# A minibinder across the surface of a DUF5615 PIN-like protein

The binder in this study covers a broad, mixed surface on a DUF5615 family PIN-like protein from the Burkholderia cepacia complex. Its first two helices lie against a stretch of aromatic, aliphatic and acidic residues, while its third and fourth helices and tail reach across neighboring helices and loops.

Target sequence: MSKMTICALSGKEHASRFMWKDFSVPRADELPSEREIAQVREWARRRPKIRFLADENVPSRAIDVLERHGARVTTALDARLIGYPDQAYTAFARRKGLILLTCDRDFLNNEKFPLLRCPGIVICDFKRGDEMSIKRTFRCLRTAFAFPQAYDIWMKMDATPDGWSETMRYLDGTTSRARKRYHGGKLQVWSSS

Starting binder, 63 residues: MIQELRKIVKTTDDEKEQKKAMKELLEILNTDDAVKEIRRRPSKVLMYAANNGDEDLMKIFYF

All structures here are computed, and every verdict on binding comes from a prediction about the interface, with nothing measured. A script picks the changes, and each design is compared with the working design, the best one so far. Changes come in pairs, so individual effects often stay uncertain.

## Around the target's Trp154 and Ala146

Design 1 changes methionine 22 to phenylalanine and asparagine 51 to tyrosine. Met22, in helix 2, rests against the target's Trp154 and Leu171, while Asn51, in helix 3, only grazes target residues 185 to 187. The pair is predicted to be severely damaging, and no reliable bound arrangement emerges. A rigid ring may fit poorly where flexible methionine sits, though the tyrosine could equally be responsible.

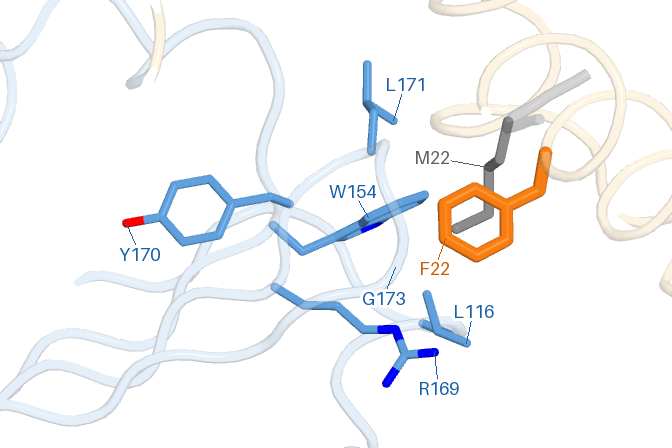
Methionine 22 to phenylalanine near the target's Trp154 and Leu171, with the old side chain gray, the new one orange and target residues blue. Only one of the repeated predictions is pictured each time, with dashes for its possible hydrogen bonds; the text goes by what most predictions agree on, which may be fewer bonds.

Design 2 changes lysine 10 to proline and leucine 46 to arginine. Lys10, in helix 1, hydrogen bonds through its backbone to the target's Arg94 and also bonds to the backbone of Ile153. Leu46, in helix 3, touches the target's Ala146. This design underperforms badly in silico, and its placement is uncertain. Proline can distort a helix, and arginine brings charge to a nonpolar contact, so both are plausible causes.

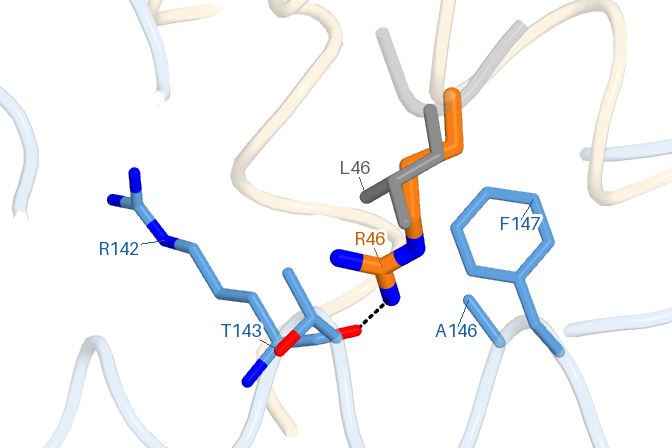
Leucine 46 to arginine beside the target's Ala146 and Phe147.

## The target's Gln149, His69 and Arg94

In design 3, arginine 39 goes to histidine and tyrosine 62 to arginine. Arg39, in helix 3, lies against the target's Pro148 and Gln149. Tyr62, in the tail, meets the target's His69 and Arg142, and its backbone bonds to the target's Arg47. The changes are predicted to be tolerated, with no real gain, and are not kept. His39 retains Gln149, and Arg62 retains His69 and the backbone bond. A new salt bridge from the binder's Glu55 to Arg142 may offset the lost contacts.

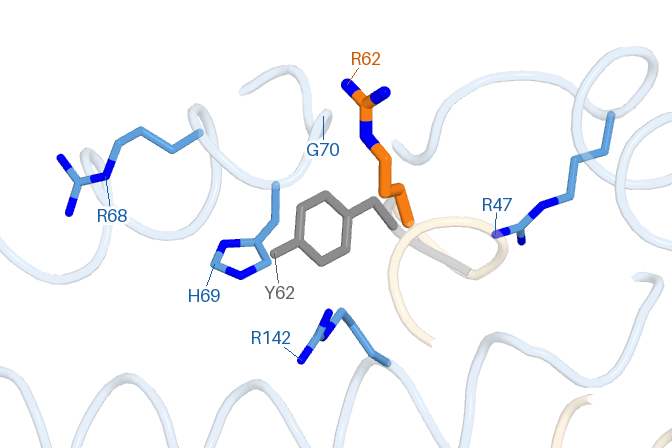
Tyrosine 62 to arginine near the target's Arg47, His69 and Arg142.

Design 4 takes valine 9 to tyrosine and aspartate 13 to lysine. Val9, in helix 1, touches the target's Trp154, and Asp13, in the following loop, forms a salt bridge with the target's Arg94. Together they are predicted to destabilize the complex. Tyr9 contacts Ile153 and Leu171 instead, Lys13 finds no lasting partner, and the binder's Lys10 and Thr12 lose their hydrogen bonds to the target. Added bulk and reversed charge may both unsettle this end of the helix.

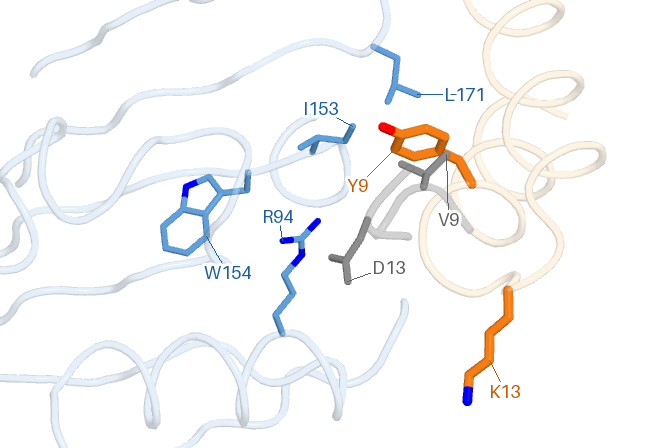
Valine 9 to tyrosine and aspartate 13 to lysine, with the target's Arg94, Ile153, Trp154 and Leu171.

Design 5 changes valine 9 to alanine and arginine 39 to tyrosine, altering the contacts with the target's Trp154 and with its Pro148 and Gln149. It outperforms the starting binder in silico and becomes the working design. Ala9 still touches Trp154, now joined by the binder's Lys10. Tyr39 keeps both old neighbors and adds a hydrogen bond to the target's Asp152. The smaller residue may let helix 1 settle better, or the new bond may supply the gain.

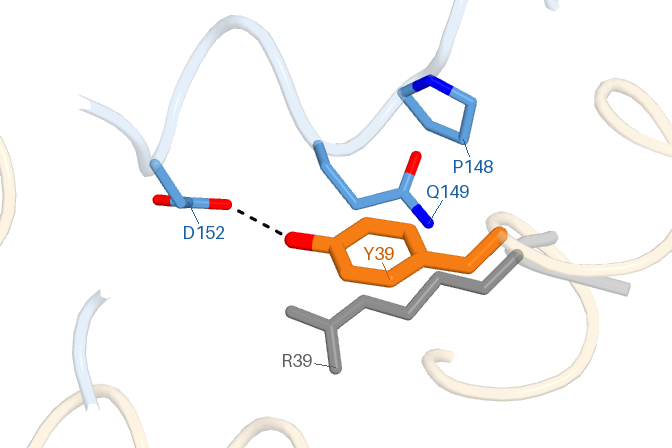
Arginine 39 to tyrosine among the target's Pro148, Gln149 and Asp152.

## The target's Val40 and the stretch from Tyr151 to Asp172

Design 6 changes lysine 10 to valine and isoleucine 60 to valine. Lys10 engages the target's Arg94, Ile153 and Trp154, while Ile60, in helix 4, leans on the target's Val40 and Arg41. The complex is predicted to be strongly destabilized, with no dependable docking geometry. Valine cannot make lysine's side-chain hydrogen bond and suits helices less well, though shortening residue 60 could also matter.

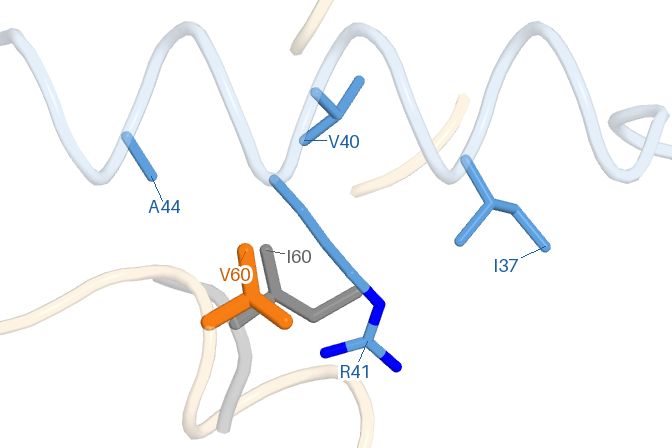
Isoleucine 60 to valine beside the target's Val40 and Arg41.

Design 7 swaps leucine 26 to methionine and glycine 53 to glutamate. Leu26, in helix 2, touches the target's Leu171 and Asp172, and Gly53, in a loop, just brushes the target's Gly185. In silico, the result underperforms the working design. Met26 keeps the same partners and Glu53 makes fuller contact with Gly185, so the contacts do not explain the decline.

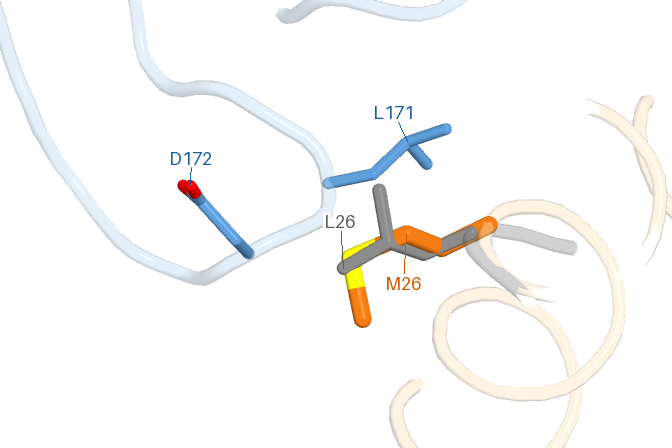
Leucine 26 to methionine next to the target's Leu171 and Asp172.

Design 8 changes methionine 22 to glutamine and leucine 25 to alanine. Both of these helix 2 residues rest on the target's Leu171, and Met22 also reaches Leu116 and Trp154. The predicted damage is large, and the binder cannot be placed with confidence. Making one side chain polar and trimming the other probably strips nonpolar cover from this patch.

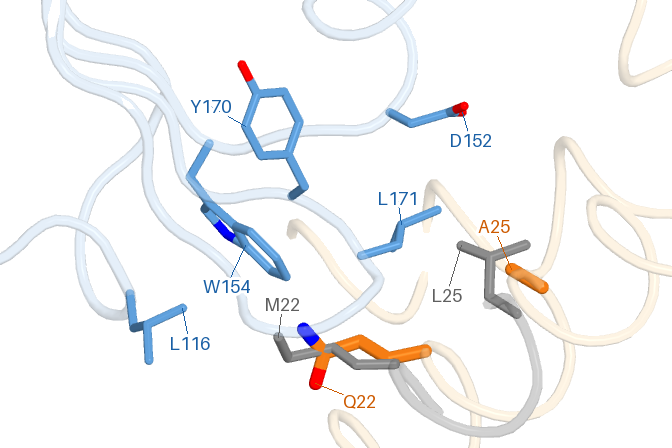
Methionine 22 to glutamine and leucine 25 to alanine, near the target's Leu116, Trp154 and Leu171.

Design 9 takes arginine 6 to methionine and lysine 10 to tyrosine. Arg6, in helix 1, lies against the target's Tyr151 and pairs with Asp152, while Lys10 contacts Arg94, Ile153 and Trp154. This combination underperforms by a wide margin in silico. Met6 loses the salt bridge and only skims Ile153. Tyr10 keeps the backbone bond to Arg94 and touches Ile153 and Trp154, but no longer bonds to the Ile153 backbone. Losing these polar links is a likely cause.

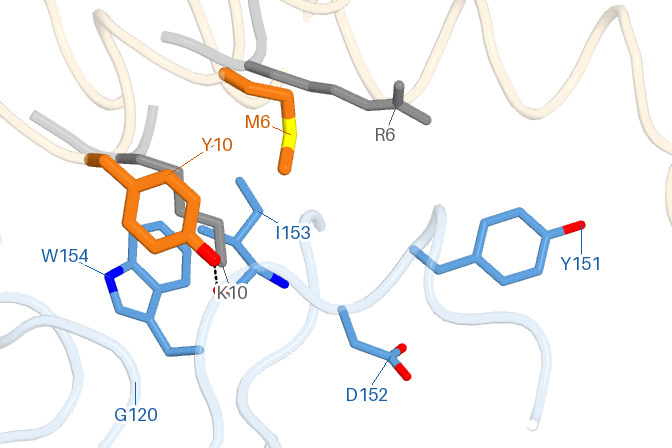
Arginine 6 to methionine and lysine 10 to tyrosine, with the target's Tyr151, Asp152, Ile153 and Trp154.

## Around the target's Leu187, Ile50 and Phe23

Design 10 changes methionine 22 to glutamine and alanine 50 to leucine. Met22 spans the target's Leu116, Trp154 and Leu171, and Ala50, in helix 3, touches the target's Leu187. The pair is predicted to be damaging. Gln22 retains only Trp154, while Leu50 extends to the target's Phe23 and Phe147. The cost of a polar amide on a nonpolar patch may outweigh anything the leucine adds.

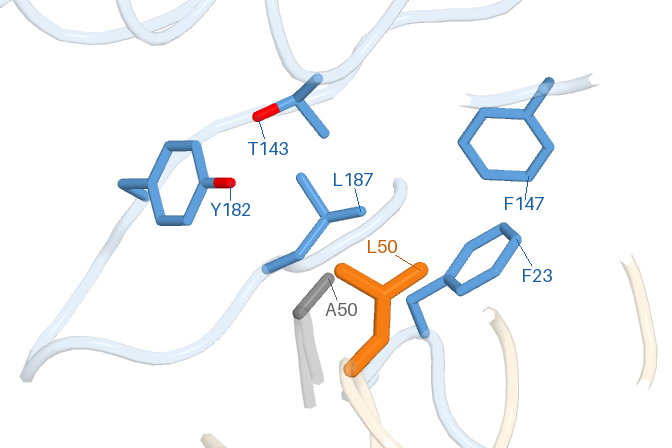
Alanine 50 to leucine among the target's Phe23, Phe147 and Leu187.

In design 11, leucine 29 goes to lysine and phenylalanine 63 to valine. Leu29, in helix 2, touches the target's Asp152. The terminal Phe63 nestles among the target's Ile50, Phe52, Leu66, Ala71, Leu141 and Arg142. Both changes together are predicted to be tolerated, leaving the working design in place. Lys29 forms a salt bridge with Asp152, while Val63 reaches only the target's Arg47 and Ile50. A gain and a loss may cancel, or the pocket may matter less than it appears to.

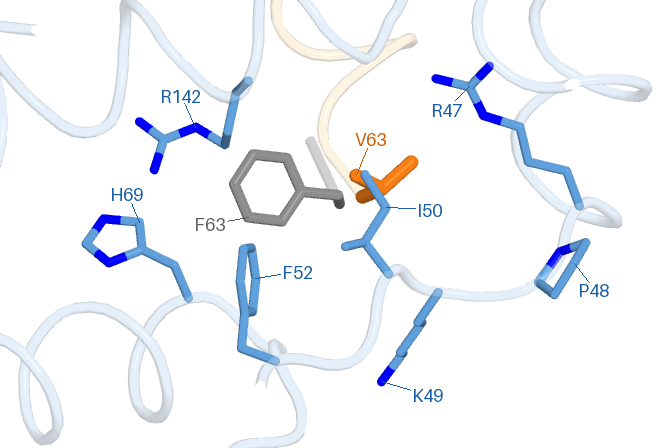
Phenylalanine 63 to valine near the target's Arg47, Ile50 and Phe52.

Design 12 changes methionine 47 to arginine and alanine 50 to leucine. Met47, in helix 3, contacts the target's Phe23, Val25 and Phe147, and Ala50 touches Leu187. The pair is predicted to be advantageous and is carried forward. The binder's Arg47 stays against Phe23 and makes a backbone hydrogen bond to the target's Ser24, while Leu50 bridges Phe23 and Leu187. Leucine plausibly fills this nonpolar space better, but it is never tested alone.

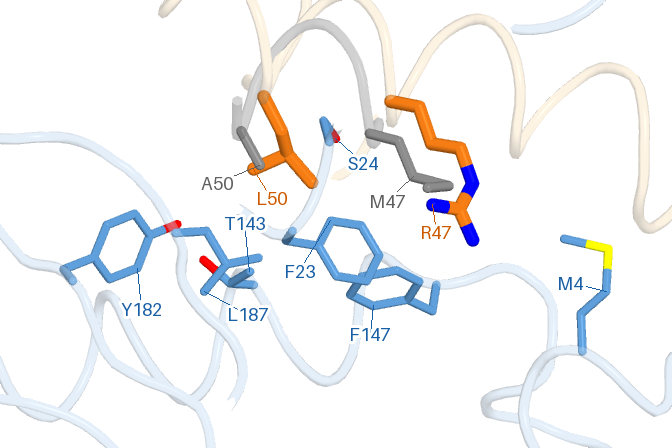
Methionine 47 to arginine and alanine 50 to leucine, beside the target's Phe23, Ser24 and Leu187.

## Helix 3 against the target's Phe147, Trp43 and Gln39

Design 13 takes asparagine 30 to histidine and leucine 46 to methionine. Asn30, in helix 2, has no persistent target contact, and Leu46 sits against the target's Ala146 and Phe147. The new sequence underperforms in silico. His30 remains unengaged and Met46 keeps the same neighbors, which leaves the drop unexplained, although leucine's branched shape may fit more snugly.

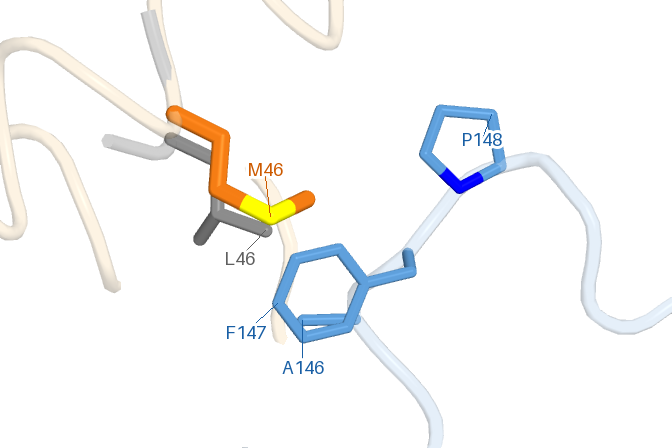
Leucine 46 to methionine by the target's Ala146 and Phe147.

Design 14 changes proline 42 to alanine and asparagine 52 to histidine, both in helix 3. Pro42 touches the target's Val40, Trp43 and Pro148, whereas Asn52 has no regular partner. These changes are predicted to stabilize the complex, and both enter the working design. Ala42 keeps proline's contacts, His52 grazes the target's Asp29, and the binder's Ile38 now meets the target's Gln39, Val40 and Trp43. Removing proline may let the helix lie closer to the target, though a contribution from histidine cannot be excluded.

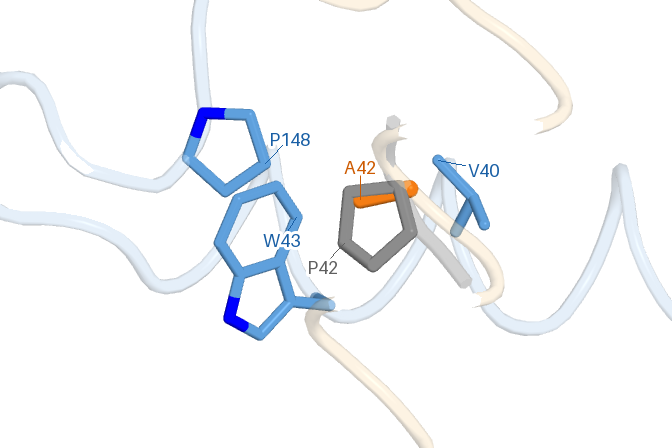
Proline 42 to alanine among the target's Val40, Trp43 and Pro148.

Design 15 changes glutamate 17 to leucine and arginine 41 to lysine. Glu17, in helix 2, makes no sustained target contact, while Arg41, in helix 3, touches and hydrogen bonds to the target's Gln39. The prediction is essentially unchanged, so neither is kept. Leu17 stays unengaged, and Lys41 preserves the hydrogen bond and touches the target's Glu36, suggesting that either basic residue can serve.

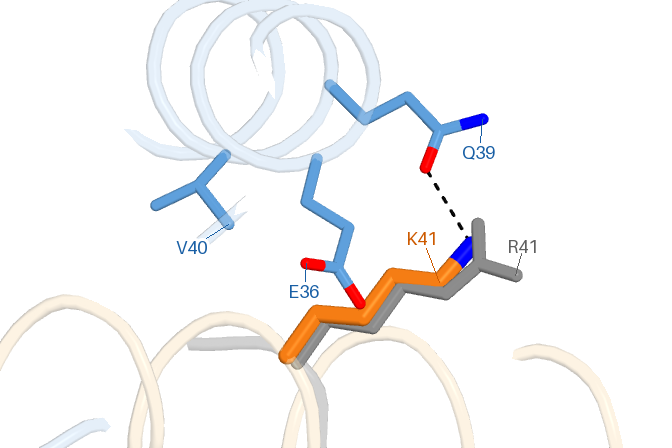
Arginine 41 to lysine near the target's Glu36 and Gln39.

## The whole interface

Design 14 is the best overall. It carries Ala9, Tyr39, Ala42, Arg47, Leu50 and His52, has a confidently modelled interface, and far outperforms the starting binder in silico.

Final binder: MIQELRKIAKTTDDEKEQKKAMKELLEILNTDDAVKEIYRRASKVLRYALNHGDEDLMKIFYF

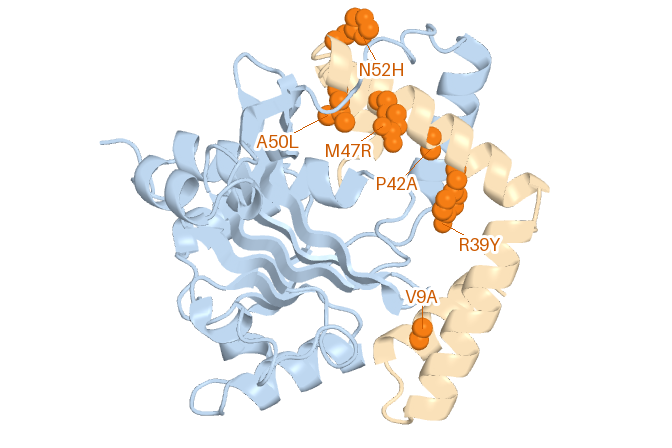
The final complex, with the target pale blue, the binder pale orange and side chains that differ from the start as orange spheres.

Allowing for the paired changes, the predictions favor a polar anchor around helix 1. The binder's Arg6 pairs with the target's Asp152, Lys10 bonds to the Ile153 backbone, and Asp13 pairs with Arg94. A small residue at binder position 9 and nonpolar Met22, Leu25 and Leu26 cover the target's Trp154 and Leu171.

Along helix 3, the predictions favor tyrosine at 39 to reach the target's Asp152, alanine at 42 against Trp43, leucine at 46 against Ala146 and Phe147, and leucine at 50 between Phe23 and Leu187, alongside arginine at 47. The binder's Ile60 and Phe61 cover the target's Val40, while binder positions 17, 29, 41, 62 and 63 appear more forgiving.

The predictions argue against replacing the binder's Lys10 with proline, valine or tyrosine, or its Met22 with glutamine or phenylalanine. They also disfavor arginine or methionine at 46, and bulk at 9 combined with a positive charge at 13, next to the target's Arg94.